Researcher: The target is a TfoX/Sxy family protein from Actinomycetota. The site mixes methionines and aromatic rings with charged side chains, so a binder must cover greasy surface without stranding polar groups.

The target sequence is: MTAQTPQEALARRIRRVLAGRQTREVSMFGGLSFMVDESLAVAARRDGSLLVRVDPAERDEVMQRPGAGPALMKSGRAMGDGWLAVAPDAVVDDDAVGFWVDVGLAARPQ

The starting 88-residue minibinder is: SDEGLSPEERARRRRIAAVLAVRKNRVADRIQEILREGPAEDPRVRRRINRLFREYRRFVVREFGDDPFAHAILRLYVRIARSQLWGE

Backbone model:
Amino acid sequence: MTAQTPQEALARRIRRVLAGRQTREVSMFGGLSFMVDESLAVAARRDGSLLVRVDPAERDEVMQRPGAGPALMKSGRAMGDGWLAVAPDAVVDDDAVGFWVDVGLAARPQ
Amino acid sequence: SDEGLSPEERARRRRIAAVLAVRKNRVADRIQEILREGPAEDPRVRRRINRLFREYRRFVVREFGDDPFAHAILRLYVRIARSQLWGE
């Protein structure tokens, strides 16, 4: 058994939280996106951070939580107010991941 | 969800998904090569990447015609790519 990467560890936590839902995992650009109802809810990034879709109206409130910050593109530019990223240290347990997955699920476009 | 599908339809969908996943990986690799030349926000880079999406769509049409499952997968992959490249 090889040591798992931070991304692999995060992906396992996301899978546990999403157990029982119809989901699809798509690997692209080094990230692993978790799709629910054909919409991206969260993604495990290569560095172990969590990309989260967020309702822009709720963004300021949830950004107060530890480790939450702007989601950045590879260029360093922000992805916009519908997205945030959570630092790896803030998504190390299932309760934390569960909170953020719920945020992402609630924020999906309708 | 595969619920309510015949075994034959589930197998067909898996074959389509497998073919499209292999091609998606090739397209993603080509996008990463382009991104070494400039940032995704550069209009020239964006045009080159959008050309690859059109090429992928043509591949889907060539291999599967207007099959609604194949085109749903295409739309899914393009949506993910655009989210990660441009925050859309």

Modeller: All structures and binding outcomes here are computed, not measured. The binder meets the target's strands and loops with its first and third helices and a loop.

Researcher: The starting design is the running best. Its Lys24, in the first helix, hydrogen-bonds to the backbone of target Ser27 and rests on Met28. In which direction does Lys24Phe push predicted binding?

Modeller: Downward. Phenylalanine keeps the Met28 contact but cannot donate the hydrogen bond, which probably explains the loss.

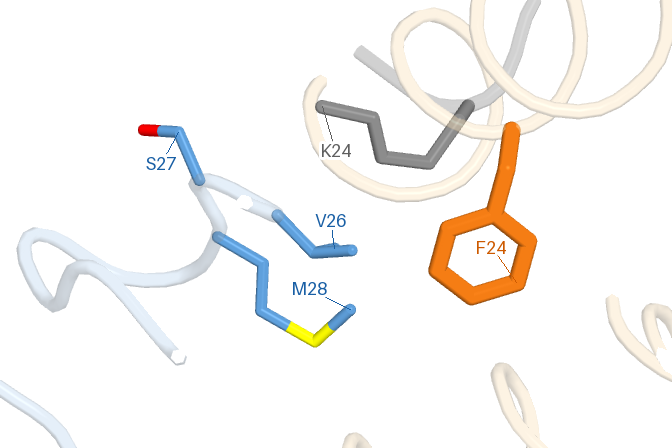
Lys24Phe beside target Val26, Ser27 and Met28, with the old side chain gray, the new one orange and target residues blue. In every panel, a dashed line is a polar contact in that particular model; the text follows the consensus of the predictions, so the two can differ.

Researcher: Binder Asn25, in the first helix, grazes target Ser27, while binder Leu85, in the third, lies against target Phe29. Is the mutant with Asn25His and Leu85Lys predicted to bind more strongly?

Modeller: No, more weakly, and the pose shifts. His25 finds no lasting contact, and Lys85 only brushes target Phe29 and Lys74. Losing hydrophobic cover on Phe29 may matter, but the changes cannot be separated.

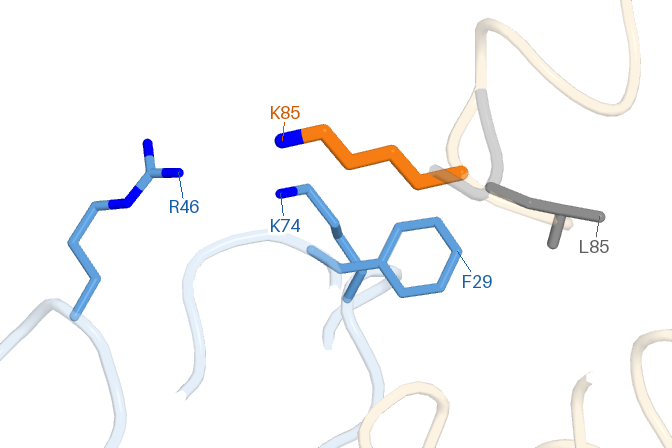
Leu85Lys near target Phe29, Arg46 and Lys74, with the old binder laid onto the new pose.

Researcher: Binder Gln84, in the third helix, touches target Phe29 and hydrogen-bonds to Ser33. Is predicted binding lost with Gln84Arg?

Modeller: Yes, it declines sharply, and no reliable pose emerges. A long, charged side chain is probably hard to accommodate in this largely hydrophobic spot.

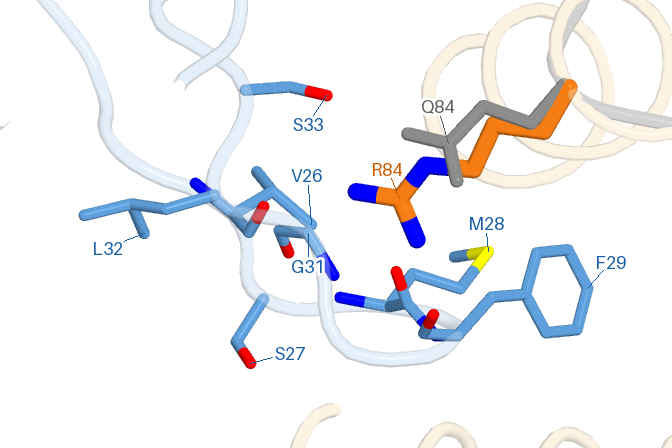
Gln84Arg laid onto the earlier pose, near target Val26, Met28, Phe29 and Ser33.

Researcher: Ile31, in the binder's first helix, also leans on target Phe29. Up, down or flat: predicted binding after Ile31Tyr?

Modeller: Far down, with no trustworthy placement of the binder. The larger ring may crowd the space around Phe29.

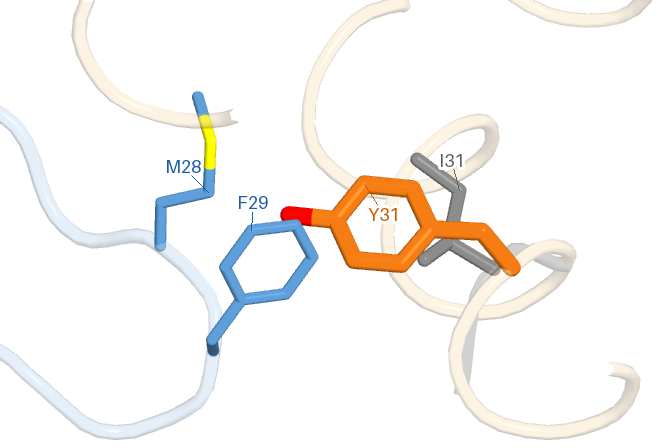
Ile31Tyr laid onto the earlier pose, beside target Met28 and Phe29.

Researcher: Binder Ile31 and Leu85 both contact target Phe29. Which way do Ile31Met and Leu85Tyr together push predicted binding?

Modeller: Steeply downward, again without a dependable pose. Reshaping two neighbours of Phe29 may spoil the fit, though this mutant cannot show which is responsible.

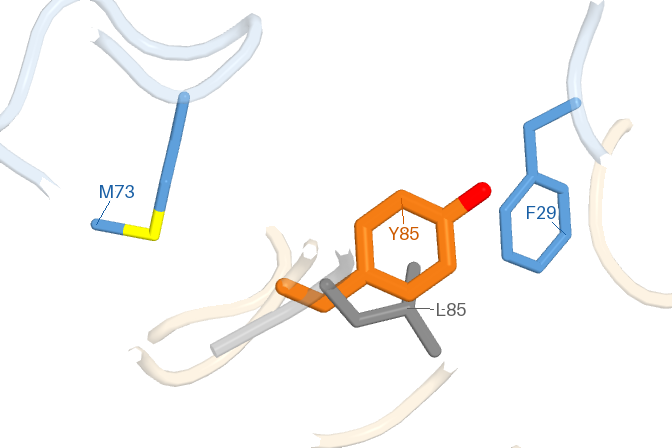
Leu85Tyr laid onto the earlier pose, near target Phe29 and Met73.

Researcher: Leu76, in the binder's third helix, sits against target Met35 and Glu38. Is Leu76Ser predicted to be stronger than the running best?

Modeller: No, much weaker, and its position on the target is uncertain. Serine is polar and a poor helix former, and either trait could hurt beside Met35.

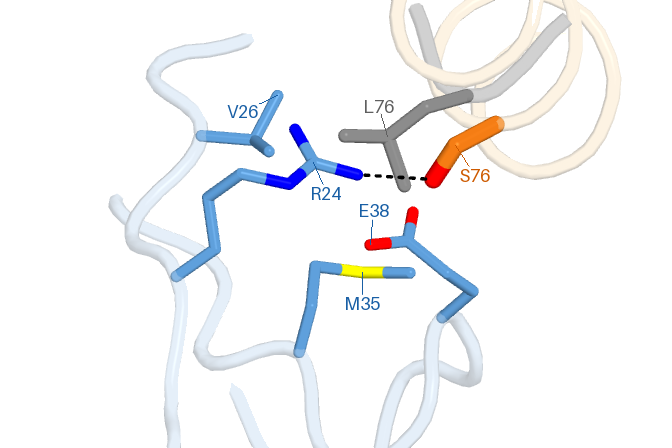
Leu76Ser near target Arg24, Val26, Met35 and Glu38.

Researcher: Binder Leu85 touches target Phe29, and Gly87, in the binder's tail, skims target Met73, Met79 and Trp83. Is predicted binding lost with Leu85Tyr plus Gly87Tyr?

Modeller: No, it's roughly preserved, in a different pose. Tyr85 still meets Phe29, and Tyr87 reaches target Ser75. Tyr85 is thus tolerable in this setting, which casts some suspicion on Met31 in the earlier pair. Neither change is kept.

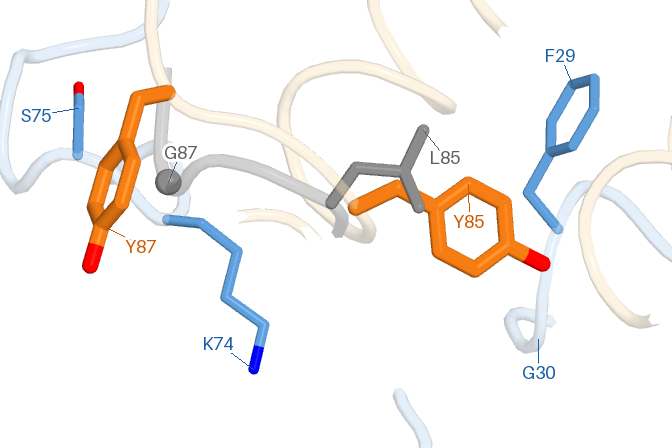
Leu85Tyr and Gly87Tyr near target Phe29, Gly30, Lys74 and Ser75, with the old binder laid onto the new pose.

Researcher: Ser83, in the binder's third helix, nestles against the target's Trp83. Does predicted binding go up, down or stay flat after Ser83Gly?

Modeller: Down a long way, with no convincing pose. Glycine leaves no side chain to meet the tryptophan and may also loosen the helix.

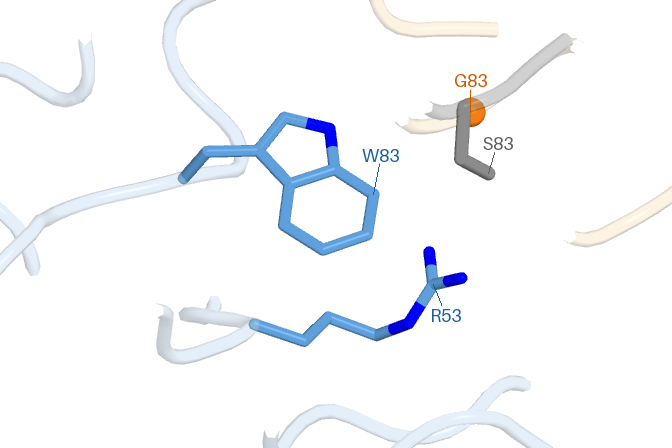
Ser83Gly beside target Arg53 and Trp83.

Researcher: Ile73, in the binder's third helix, has no consistent contact with the target. Where does Ile73Thr move predicted binding?

Modeller: Upward, making this mutant the running best. Thr73 has no consistent contact either, although binder Gln84 now reaches target Met79. The contacts don't really explain the gain.

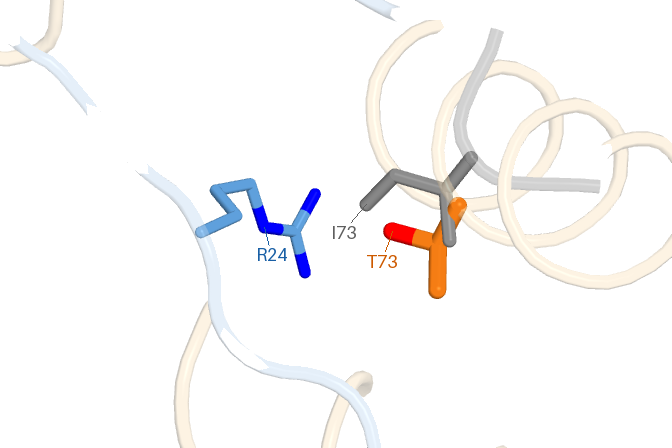
Ile73Thr near target Arg24.

Researcher: With Thr73 carried forward, binder Gln84 touches target Phe29, Leu40, Leu51 and Met79 and hydrogen-bonds to Ser33. Is Gln84Leu a stronger binder in the predictions?

Modeller: Yes, stronger, and it becomes the running best. Leu84 contacts Phe29 and Leu40, giving up the hydrogen bond. Binder Ala81 shifts from target Phe29 to Met28, which binder Tyr77 leaves. Burying leucine probably costs less than burying an amide, consistent with arginine's poor showing here.

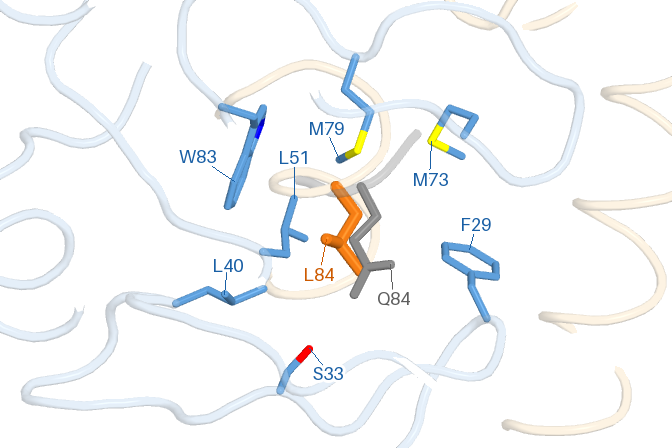
Gln84Leu among target Phe29, Ser33, Leu40, Leu51 and Met79.

Researcher: Arg79, in the binder's third helix, lies along target Glu38 and hydrogen-bonds to its backbone. Is predicted binding lost with Arg79Phe?

Modeller: Yes, it declines. Phe79 contacts target Met35 instead, and binder Leu84 picks up target Met28 and Met79. That packing apparently cannot replace a hydrogen bond and a positive charge beside Glu38.

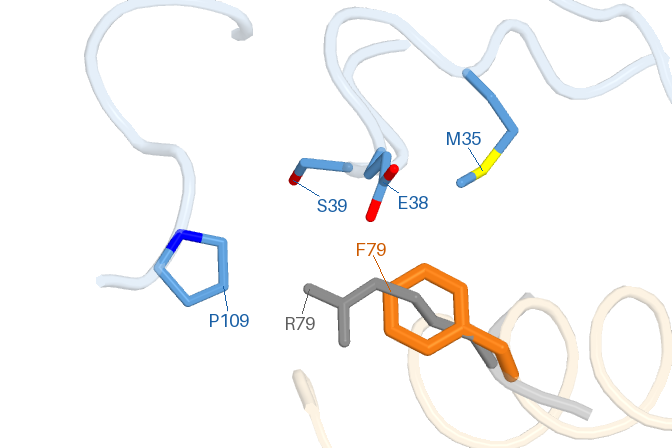
Arg79Phe near target Met35, Glu38, Ser39 and Pro109.

Researcher: Ala28, in the binder's first helix, sits against target Phe29. Up, down or flat for Ala28Tyr in the predictions?

Modeller: Sharply down, despite new contacts. Tyr28 touches target Phe29 and Lys74 and hydrogen-bonds to the Phe29 backbone, while binder Gln32 bonds to the backbone of target Lys74 and Ser75. But Gln32 leaves Phe29, binder Lys24 leaves target Val26, and binder Leu76 leaves target Met35. The bulky ring probably forces a poorer overall fit.

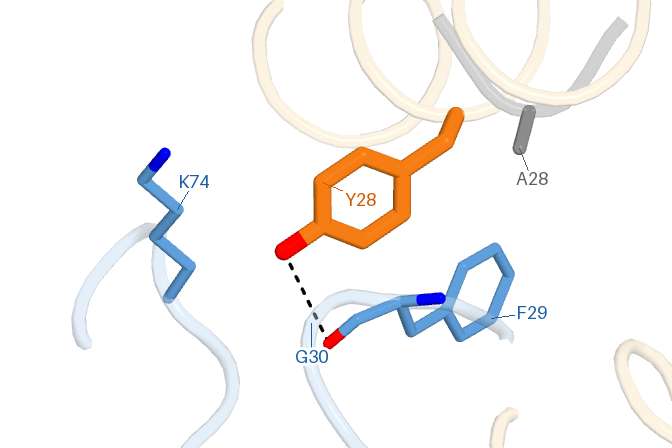
Ala28Tyr beside target Phe29, Gly30 and Lys74.

Researcher: In the running best, binder Ser83 touches target Leu40 and hydrogen-bonds to Arg53. In which direction does Ser83Val push predicted binding?

Modeller: Nowhere; it stays about level and is not kept. Val83 loses that bond but packs against target Leu40 and Trp83, as contacts elsewhere reshuffle. Packing may offset the bond, something glycine could not offer.

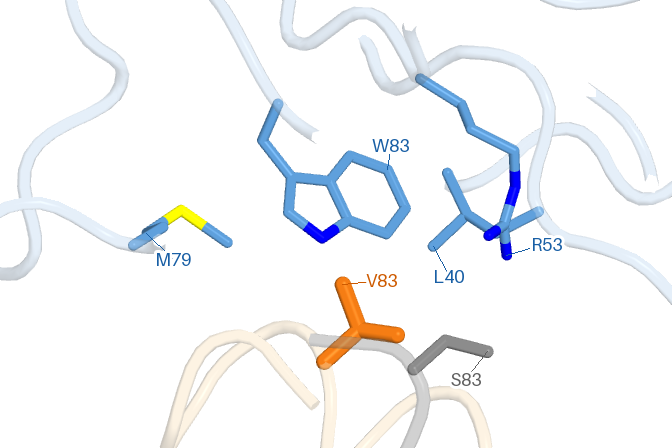
Ser83Val among target Leu40, Arg53, Met79 and Trp83.

Researcher: Leu35, in the binder's first helix, just brushes target Met73, while binder Leu76 contacts target Arg24, Val26 and Met35. Do Leu35Thr and Leu76Ala together give a stronger predicted binder?

Modeller: Yes, and this is the new running best. Thr35 makes no persistent contact, and Ala76 retains Arg24 and Met35. Binder Thr73 now hydrogen-bonds to target Arg24, binder Arg79 reaches target Met35, and binder Glu41 meets target Arg77, though a few other contacts lapse. Unlike serine, alanine is nonpolar and favors helices, and its small size may let the helix settle closer. Neither change can claim the gain alone.

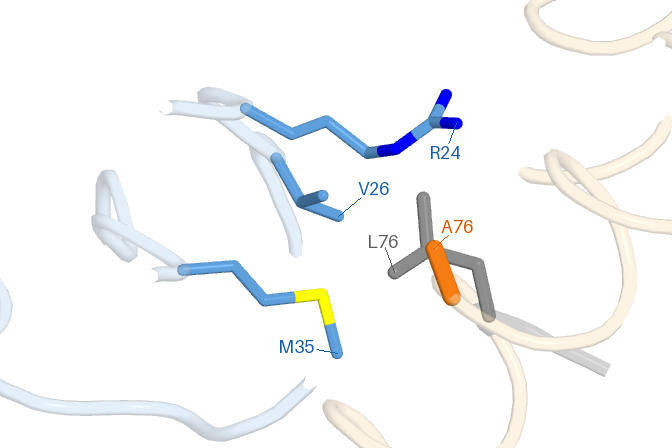
Leu76Ala beside target Arg24, Val26 and Met35.

Researcher: Neither Thr35 nor Phe69, in the binder's third helix, holds a contact with the target. Is predicted binding lost with Thr35Leu plus Phe69Tyr?

Modeller: Yes, heavily. Neither new residue engages the target, yet binder Glu41 stops packing against target Arg77. The hydrogen bonds from binder Thr73 to target Arg24 and from the binder's Gly87 backbone to target Trp83 also vanish. The effect seems indirect, perhaps through packing within the binder.

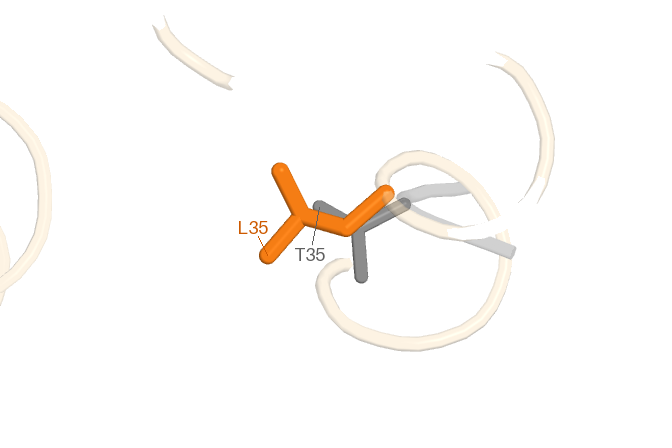
Thr35Leu, with no target residue close enough to be drawn.

Researcher: Binder Gln32, in the first helix, rests on target Phe29. Glu41, in a binder loop, touches target Met73 and forms a salt bridge with Arg77. Up, down or flat: predicted binding after Gln32Tyr with Glu41Asp?

Modeller: Down. Tyr32 contacts target Lys74 instead of Phe29, and Asp41 loses hold of the target. The binder's Thr73 and Gly87 hydrogen bonds disappear too. Either change could contribute.

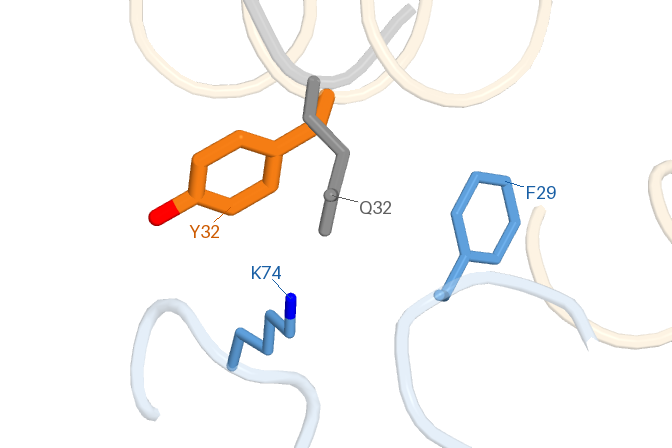
Gln32Tyr near target Phe29 and Lys74.

Researcher: Binder Glu41 meets target Met73 and Arg77, while binder Phe69 has no regular partner on the target. Which way do Glu41Asp and Phe69Tyr push predicted binding?

Modeller: Neither way appreciably, so the running best stands. Asp41 keeps the Arg77 salt bridge without the packing, and Tyr69 stays clear of the target. Their tolerance here suggests that Leu35 and Tyr32 did the damage in the previous two mutants, although neither appears as a single change.

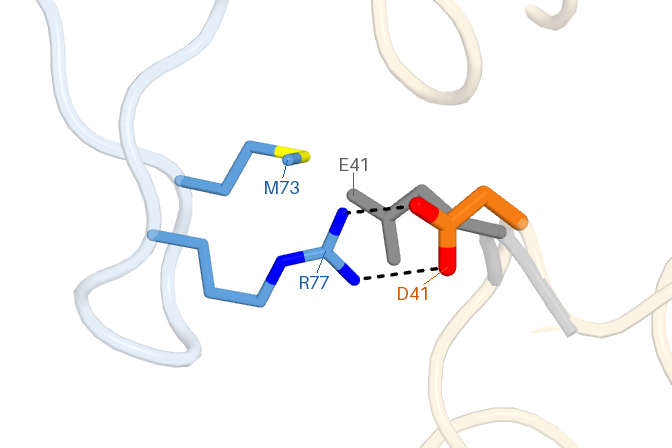
Glu41Asp beside target Met73 and Arg77.

Researcher: Which design is best overall?

Modeller: The one carrying Leu35Thr, Ile73Thr, Leu76Ala and Gln84Leu. It is predicted to bind far better than the start, with a confidently modelled interface.

Its sequence is: SDEGLSPEERARRRRIAAVLAVRKNRVADRIQEITREGPAEDPRVRRRINRLFREYRRFVVREFGDDPFAHATLRAYVRIARSLLWGE

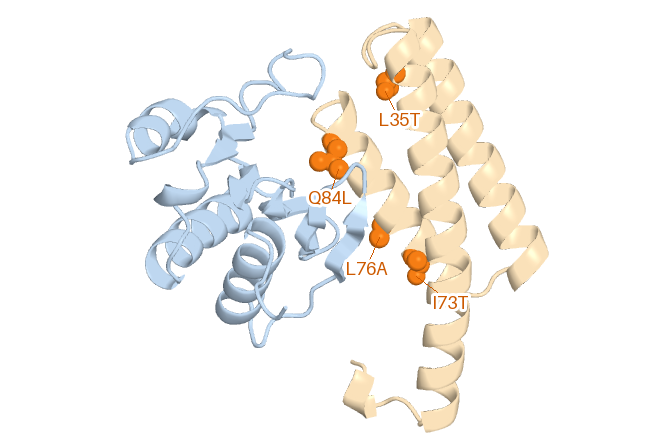
The whole final complex, with the target pale blue, the binder pale orange and side chains that differ from the start as orange spheres.

Researcher: What does this target want from a binder?

Modeller: The predictions favor a close, mostly hydrophobic fit around target Phe29, supplied by binder Ala28, Ile31, Gln32, Leu84 and Leu85. Binder position 28 does best small, 31 as isoleucine and 84 as leucine. Along the target's strands, binder Ile80 covers Val26, Ser33, Met35 and Leu40, and Ala76 works when paired with Thr35. Binder position 83 accepts serine or valine.

Around that patch, the predictions favor polar partners: binder Lys24 for the target's Ser27 backbone, Thr73 for target Arg24, Arg79 for target Glu38, and an acid at binder position 41 for target Arg77.

They disfavor tyrosine at binder positions 28, 31 and probably 32, arginine at 84, serine at 76 and glycine at 83, as well as phenylalanine in place of the hydrogen bond donors at 24 and 79.